Mutating a nanobody against a Tsi6 domain-containing protein

The starting design is a nanobody (VHH) of 121 residues that sets its three CDR loops against two helices of its target and the loop between them. The target is a Tsi6 domain-containing protein from Gammaproteobacteria, possibly one domain of it. All structures and outcomes here come from computational prediction and have not been tested experimentally. Residues are numbered sequentially along each chain, not by an antibody scheme.

Target sequence: MKDIDLLTKLLGECETRLRRTPDFRPLMIVKEEVQYLVALMEGKTKDRSNLANIQIGLLAVREFEADDPEFAELIFQAADVVKKLR

Starting nanobody: QVQLQESGGGVVGPGGSLRLACAFSGRISDIYTMAWFRQTPGEERDFVAAISLRRNYPSYGDFVEGRFTITRDNAKNTVNLQMNFLKPEDTADYYCAAKLRGSSRSSYDYWGQGTQVTVSS

Predicted structure:
Amino acid sequence: MKDIDLLTKLLGECETRLRRTPDFRPLMIVKEEVQYLVALMEGKTKDRSNLANIQIGLLAVREFEADDPEFAELIFQAADVVKKLR
Amino acid sequence: QVQLQESGGGVVGPGGSLRLACAFSGRISDIYTMAWFRQTPGEERDFVAAISLRRNYPSYGDFVEGRFTITRDNAKNTVNLQMNFLKPEDTADYYCAAKLRGSSRSSYDYWGQGTQVTVSS
């Protein structure tokens, strides 16, 4: 799967889950950071300064892996993309 | 059932280092996350670090500021916390915890008995 396709899929999975739990802040943070990554990959922003602050992998470990392992796996793959971009 | 046993606590001067270990045994194939928490008397437990056993991916509390490293040793079924540049504020009981598949995001299913870390100035 290409990196942009992965990030776009993850963004959709965030949106689906936010419809069920609209105020869950860790999930809002994942969505916001993935939106930034998508914008960066699409060339809609050139500002790379936020790459150091991306925390989606940390959130997957703390919040998602045990009860939503498929979602957490997408997040971990996105975190690997972040490592490549840095 | 899962059993957790911490070791490696002790007394050290400011700026010093300690290495904590947590041995886990029993039905360990269901463990997704191992973590360290710390607690001072009269306070709630603070998150220190966690590691995904499936991804070998660490997570740290903000106060760690790069000073601690969590790792796993697959051969020994242990998770270690290397603690460097220790400050008096790090003085606490340190607890190992395990989260199983299917646990809610805030829950740890098993806890160790704790190991004391004292940083005296």
């Amino acid at each position: 799967m290409k990196d942009i396709d992965l990030l776009t899929k993850l963004l959709g999975e965030c949106e689906t889950r936010l419809r069920r739990t609209p105020d869950f802040r860790p999930l809002m943070i994942v969505k916001e950071e993935v939106q930034y990554l998508v914008a960066l990959m699409e060339g809609k922003t050139k500002d790379r300064s936020n790459l150091a602050n991306i925390q989606i992998g940390l959130l997957a470990v703390r919040e998602f892996e045990a009860d939503d392992p498929e979602f957490a796996e997408l997040i971990f793959q996105a975190a690997d993309v972040v490592k490549k971009l840095r | 059932q899962v059993q957790l046993q911490e070791s490696g606590g002790g007394v050290v001067g400011p700026g010093g280092s300690l290495r904590l270990a947590c041995a886990f045994s029993g039905r360990i194939s269901d463990i997704y996350t191992m973590a360290w928490f710390r607690q001072t008397p009269g306070e709630e437990r603070d998150f220190v670090a966690a590691i995904s056993l499936r991804r070998n991916y660490p997570s740290y509390g903000d106060f760690v500021e790069g000073r601690f490293t969590i790792t796993r040793d697959n051969a020994k079924n242990t998770v270690n916390l290397q603690m460097n540049f220790l400050k008096p504020e790090d003085t606490a009981d340190y607890y190992c915890a395990a989260k199983l598949r299917g646990s809610s995001r805030s829950s740890y299913d098993y806890w160790g008995q704790g190991t004391q870390v004292t940083v005296s100035s």

In CDR2, Y57 lies against target G57, L58, V61, F76 and A79, while R55 rests on F76 and forms salt bridges with target E73 and D80. Binder S52 touches target V61 and hydrogen bonds to E65, and binder S59 meets L58, V61 and R62. Y32 of CDR1 covers target E65 and A66, and framework F47 leans on target R62. From CDR3, K99 hydrogen bonds to the backbone of target R62 and touches A66, G102 makes a backbone hydrogen bond with A66, and R105 reaches target F24 and E63. Each design is compared with the baseline, the best design up to that point.

The interface of the first design, I51->L/K99->M, is predicted to be worse than the baseline's. Binder I51 only grazes target V61, whereas K99 bonds to the backbone of target R62, which methionine's side chain cannot do. That loss is a plausible cause, but the design has no reliable pose in which to check it. Neither mutation is kept.

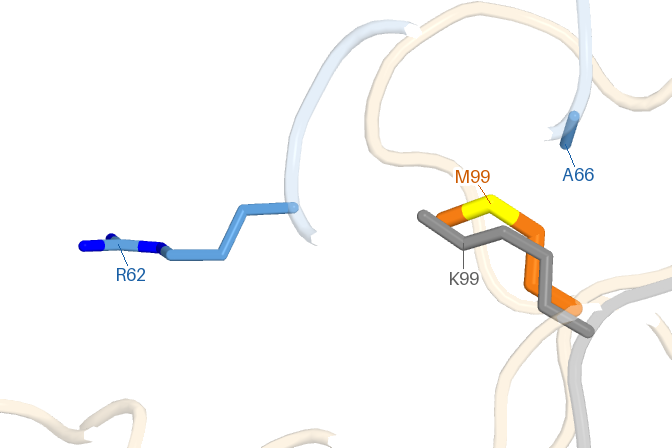
K99->M near target R62 and A66, with the old side chain in gray, the new one in orange and target residues in blue. These views use one predicted model apiece and draw its polar contacts as dashes; only those that persist from model to model count as bonds in the text.

Introducing R105->G/S106->E is expected to raise binding. Glycine gives up the arginine's contacts with target F24 and E63 and only brushes R62 and E63. Its neighbor, which had no steady contact as serine, now forms a salt bridge with target R62, although it also sits near the like charge of E63. Offering R62 an acid while removing a nearby positive charge probably explains the gain. This design becomes the baseline.

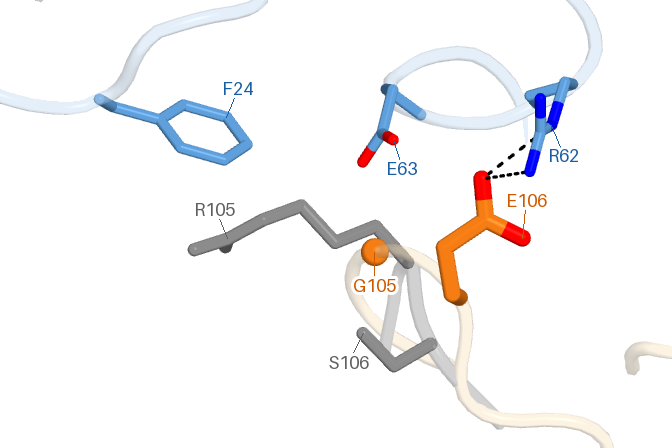
R105->G/S106->E with target F24, R62 and E63.

Adding A50->H/R101->K/S104->R should make binding tighter in the model. Where alanine hardly reached target V61, the histidine ring lies against L58, V61 and R62. R104 turns a glancing contact with target D67 into packing and a salt bridge, while position 101 stays marginal to target A66. Binder T33 now meets V61, as binder F47 leaves R62 and S59 leaves V61. Better filling and a new charge pair may both contribute, and all three mutations are carried forward.

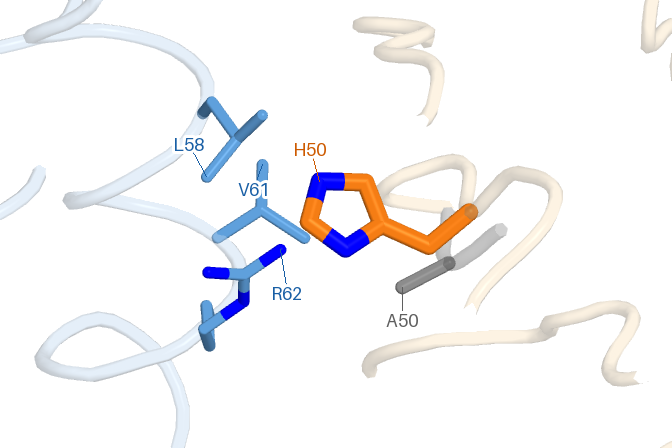
A50->H with target L58, V61 and R62.

Relative to the baseline, S103->E/G105->H makes the predicted interaction much weaker. No dependable pose emerges. Binder S103 skirts target A66 and D67, so glutamate may be repelled there, and histidine may crowd the approach of position 105 to target R62 and E63. The baseline is unchanged.

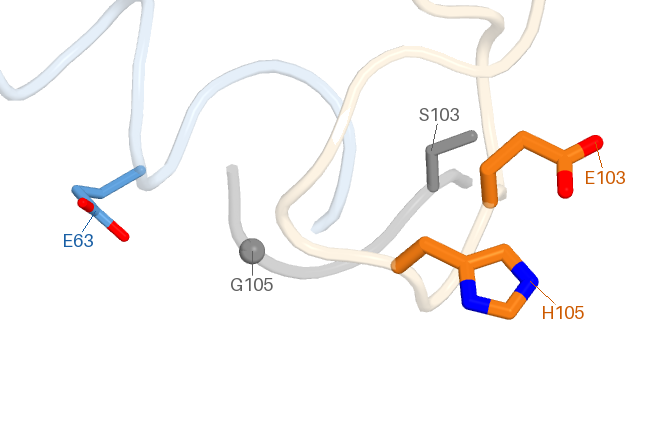
S103->E/G105->H laid onto the baseline's pose, with target E63.

Once T33->Y/G102->P is introduced, the nanobody is computed to be a far weaker binder. The model cannot place it with confidence. Tyrosine may be too large for the spot where T33 meets target V61. Proline lacks an amide hydrogen and restricts the backbone, so it could disrupt the hydrogen bond from G102 to target A66. Both are discarded.

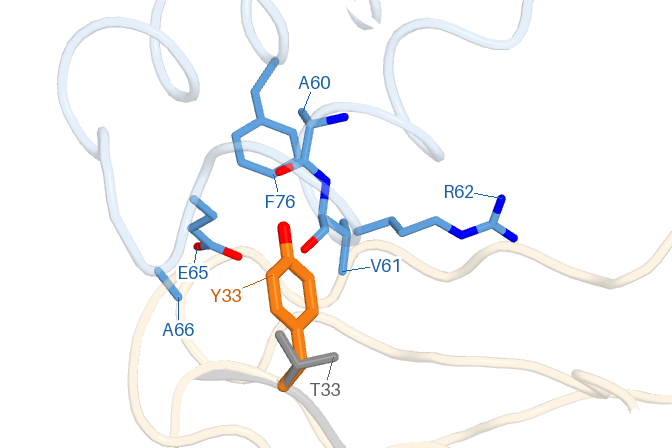
T33->Y laid onto the baseline's pose, with target A60, V61, R62, E65, A66 and F76.

With I28->T/M34->I/S103->A installed, the nanobody is predicted to be a superior binder. Positions 28 and 34 make no steady target contact before or after, and A103 skirts target A66 and D67 as serine did. Binder E106 no longer sits close to target E63, which could reflect a helpful shift of the loop, but the contacts otherwise leave the gain unexplained. This design is the new baseline.

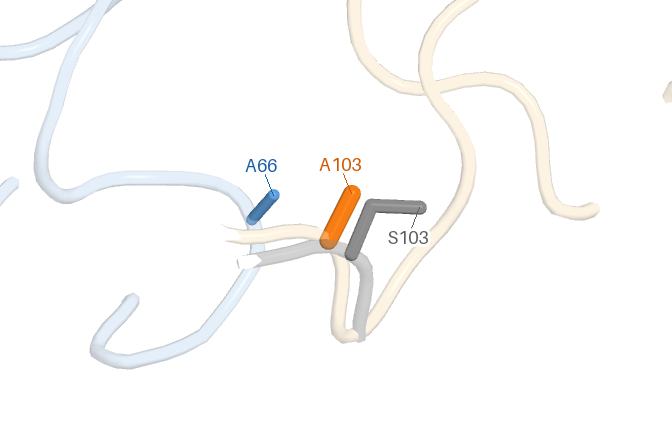
S103->A with target A66.

For S52->G/R54->K/G102->K, the modelled interface is far worse than the baseline's. Its pose is uncertain. Glycine removes the hydroxyl with which S52 can bond to target E65, and lysine at 102 may hinder the close backbone approach to target A66. Binder R54 only brushes target E65 and P69, making its conservative replacement the least likely cause. The design is set aside.

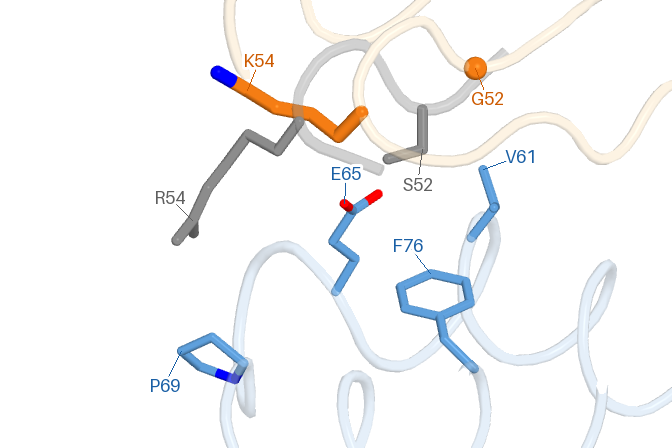
S52->G/R54->K with target V61, E65, P69 and F76.

Introducing I51->L/Y57->H is predicted to lower binding. Leucine loses isoleucine's faint contact with target V61. Histidine still lies on target G57, V61 and F76, but no longer reaches A79. A smaller, more polar ring probably covers this hydrophobic patch less well, though the leucine may share the blame. The baseline stands.

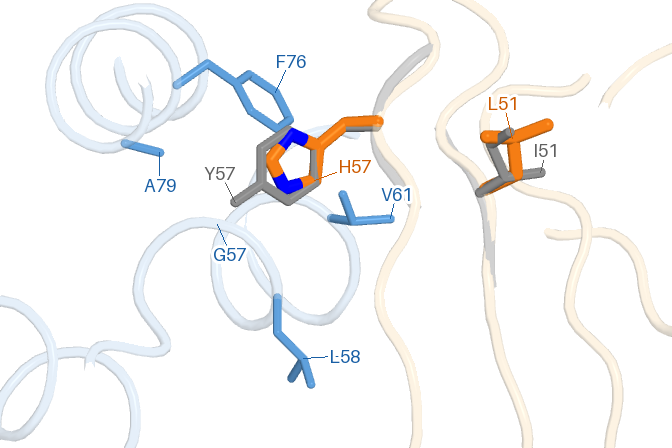
I51->L/Y57->H with target G57, L58, V61, F76 and A79.

Adding Y32->L/Y57->H should, by prediction, make binding much weaker. This time no trustworthy pose remains. Because the previous design held its pose with H57, the extra damage probably comes from position 32, where leucine may not replace the broad ring that covers target E65 and A66. Both tyrosines stay.

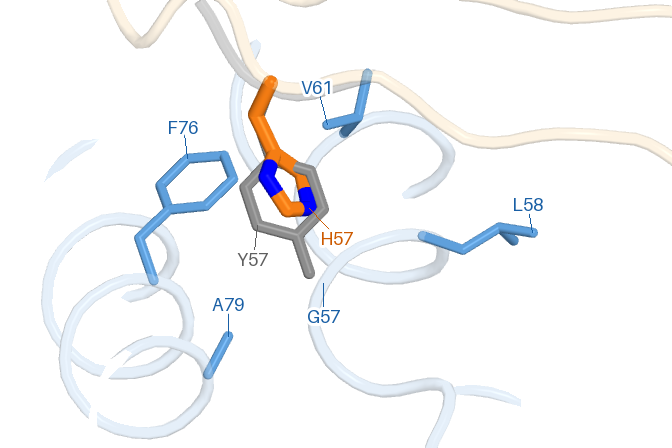
Y57->H laid onto the baseline's pose, with target G57, L58, V61, F76 and A79.

Against the baseline, I51->L/G105->I makes the computed interaction far weaker. The pose is again unresolved. L51 was compatible with a pose when paired with H57, so suspicion falls on isoleucine at 105, whose branched side chain may not suit a turn passing close to target R62 and E63. Neither is adopted.

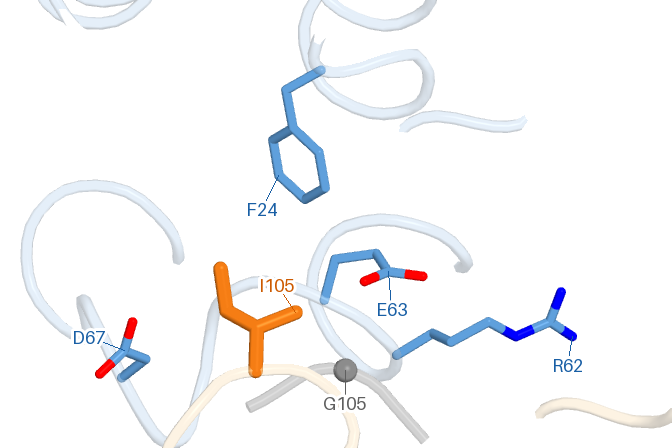
G105->I with target F24, R62, E63 and D67.

Once S59->A/G105->V is introduced, the nanobody is expected to be a much weaker binder. It has no settled pose. Alanine trims a serine that rests on target L58, and valine is the third replacement for G105 to appear in an unfavorable design. Since the starting design accommodated arginine there, size alone is an incomplete explanation, and the remodelled loop may depend on glycine's backbone freedom. The baseline is retained.

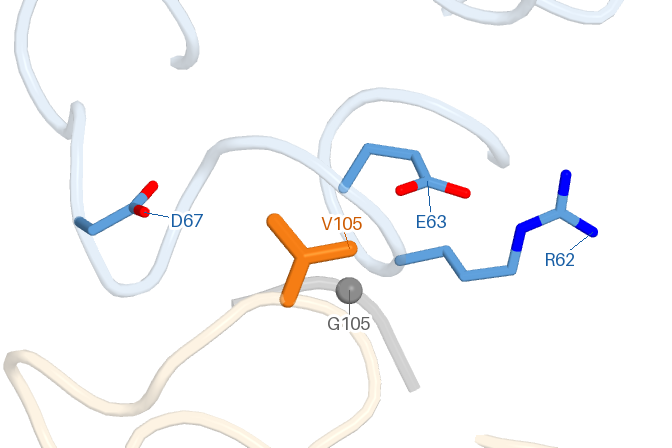
G105->V with target R62, E63 and D67.

With S52->G/R55->K/Y57->T installed, the nanobody is modelled as a far inferior binder. No convincing pose is found. Glycine forfeits the side-chain bond to target E65, and threonine cannot span the patch around target V61 and F76. Lysine keeps the charge at 55 but may bridge target E73 and D80 less well than arginine's wider head. Any of these could matter, and none is kept.

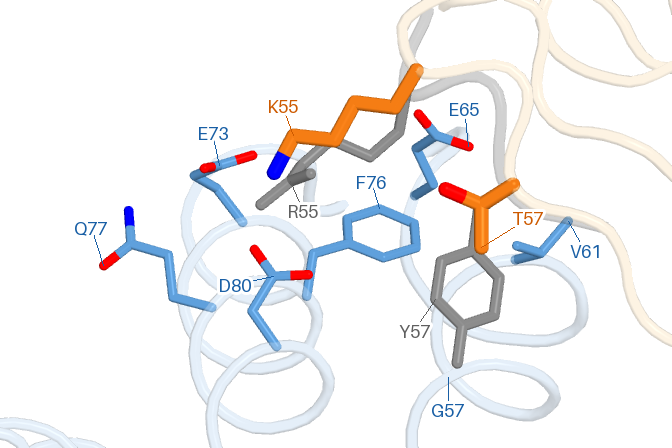
R55->K/Y57->T laid onto the baseline's pose, with target G57, V61, E65, E73, F76, Q77 and D80.

The interface for H50->R/Y57->E/E106->S is predicted to be much worse than the baseline's. The model settles on no pose. Target R62 would lose its acidic partner at binder position 106 and face another arginine at 50, while glutamate at 57 would put a charge on a hydrophobic surface. The design is dropped.

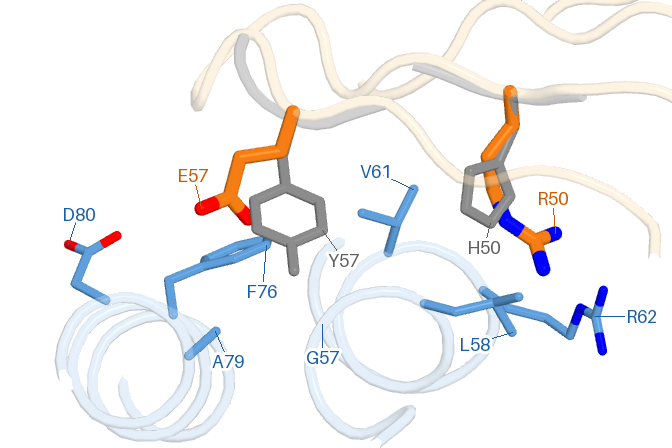
H50->R/Y57->E laid onto the baseline's pose, with target G57, L58, V61, R62, F76, A79 and D80.

Introducing H50->A/R55->I/K101->E is expected to lower binding sharply. Its placement is unreliable. Alanine gives up the ring's packing on target L58, V61 and R62, though earlier designs held a pose with A50. The likelier causes are isoleucine, which cannot pair with target E73 and D80, and the charge reversal at 101, near target A66 in an acidic loop. The baseline remains.

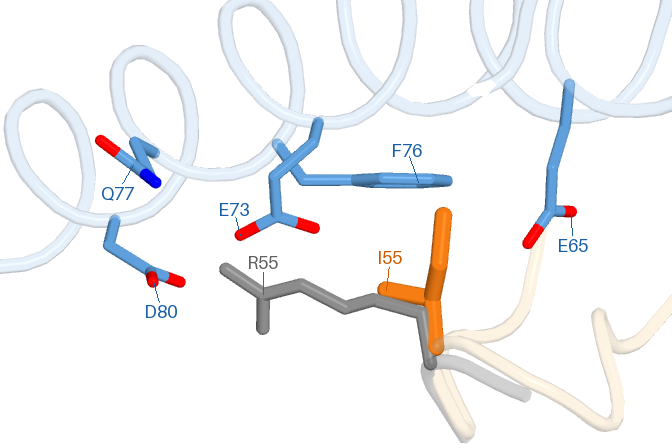
R55->I laid onto the baseline's pose, with target E65, E73, F76, Q77 and D80.

Adding S52->H/R55->F/E106->D should make modelled binding far weaker. No pose can be trusted. Histidine may overfill the serine's place beside target V61 and E65. Phenylalanine could still lie on target F76 but cannot form salt bridges, and aspartate may be too short for target R62. All three are discarded.

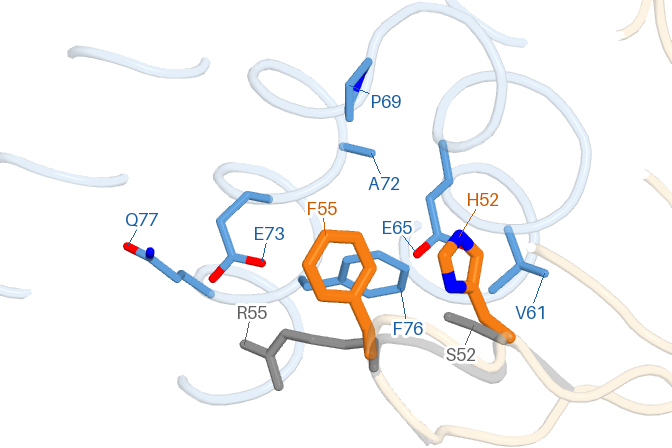
S52->H/R55->F laid onto the baseline's pose, with target V61, E65, P69, A72, E73, F76 and Q77.

Relative to the baseline, T33->I/S59->Q/R104->M makes the predicted interaction much weaker. The pose is left in doubt. Methionine cannot keep the salt bridge with target D67, and the larger residues at 33 and 59 may crowd target V61 and L58, respectively. These effects cannot be separated, and none of the mutations is carried forward.

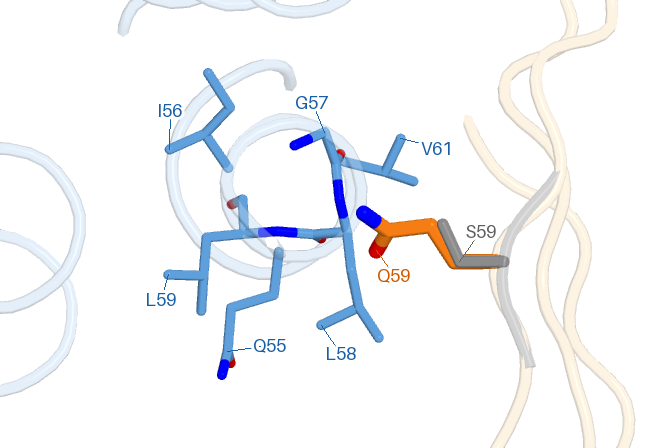
S59->Q laid onto the baseline's pose, with target Q55, I56, G57, L58, L59 and V61.

Once R54->K/D109->S is introduced, the nanobody is predicted to be a tighter binder. Lysine still grazes target E65 but no longer P69, and position 109 has no steady target contact in either form. The contacts do not account for the gain, although removing an acid might suit this acidic site. The result also suggests that K54 was not the problem in S52->G/R54->K/G102->K. Both mutations are kept.

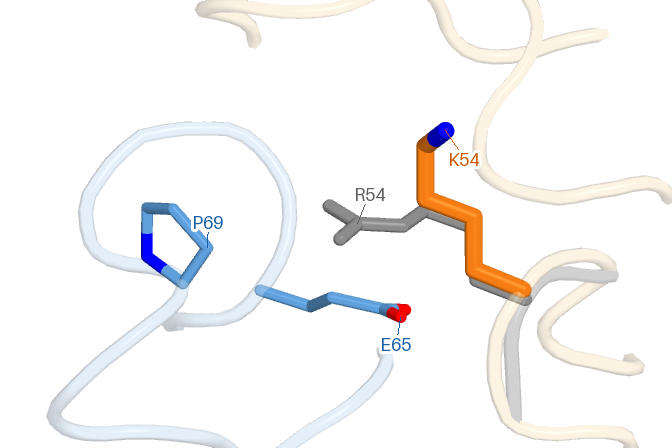
R54->K with target E65 and P69.

This last design is the best overall, with a confidently modelled interface and far better predicted binding than the start. It carries I28->T/M34->I/A50->H/R54->K/R101->K/S103->A/S104->R/R105->G/S106->E/D109->S.

Final nanobody: QVQLQESGGGVVGPGGSLRLACAFSGRTSDIYTIAWFRQTPGEERDFVAHISLKRNYPSYGDFVEGRFTITRDNAKNTVNLQMNFLKPEDTADYYCAAKLKGARGESYSYWGQGTQVTVSS

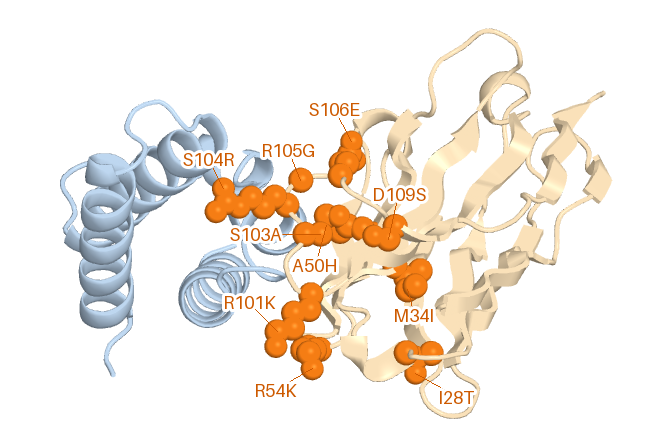
The whole final complex, with the target in pale blue, the binder in pale orange and side chains that differ from the start as orange spheres.

The predictions favor a binder that covers the target's hydrophobic patch and matches the charges around it. Aromatic rings provide the cover: binder Y57 on target G57, V61, F76 and A79, H50 on L58, V61 and R62, and Y32 on E65 and A66. The charge pairs join binder R55 to target E73 and D80, R104 to D67, and E106 to R62. Small residues suit the close approaches, with binder T33 and S52 at target V61, S52 also bonding to E65, and S59 at L58. The target's backbone matters too, as binder K99 and G105 hydrogen bond to it at R62, and G102 at A66.

The same predictions argue against shrinking these rings, disturbing the charge pairs, enlarging positions 33, 52 and 59, replacing K99 or the glycines at 102 and 105, and placing acids at 101 or 103 near the target's acidic loop. Every mutation was tried in combination, so these preferences are inferences from groups of changes.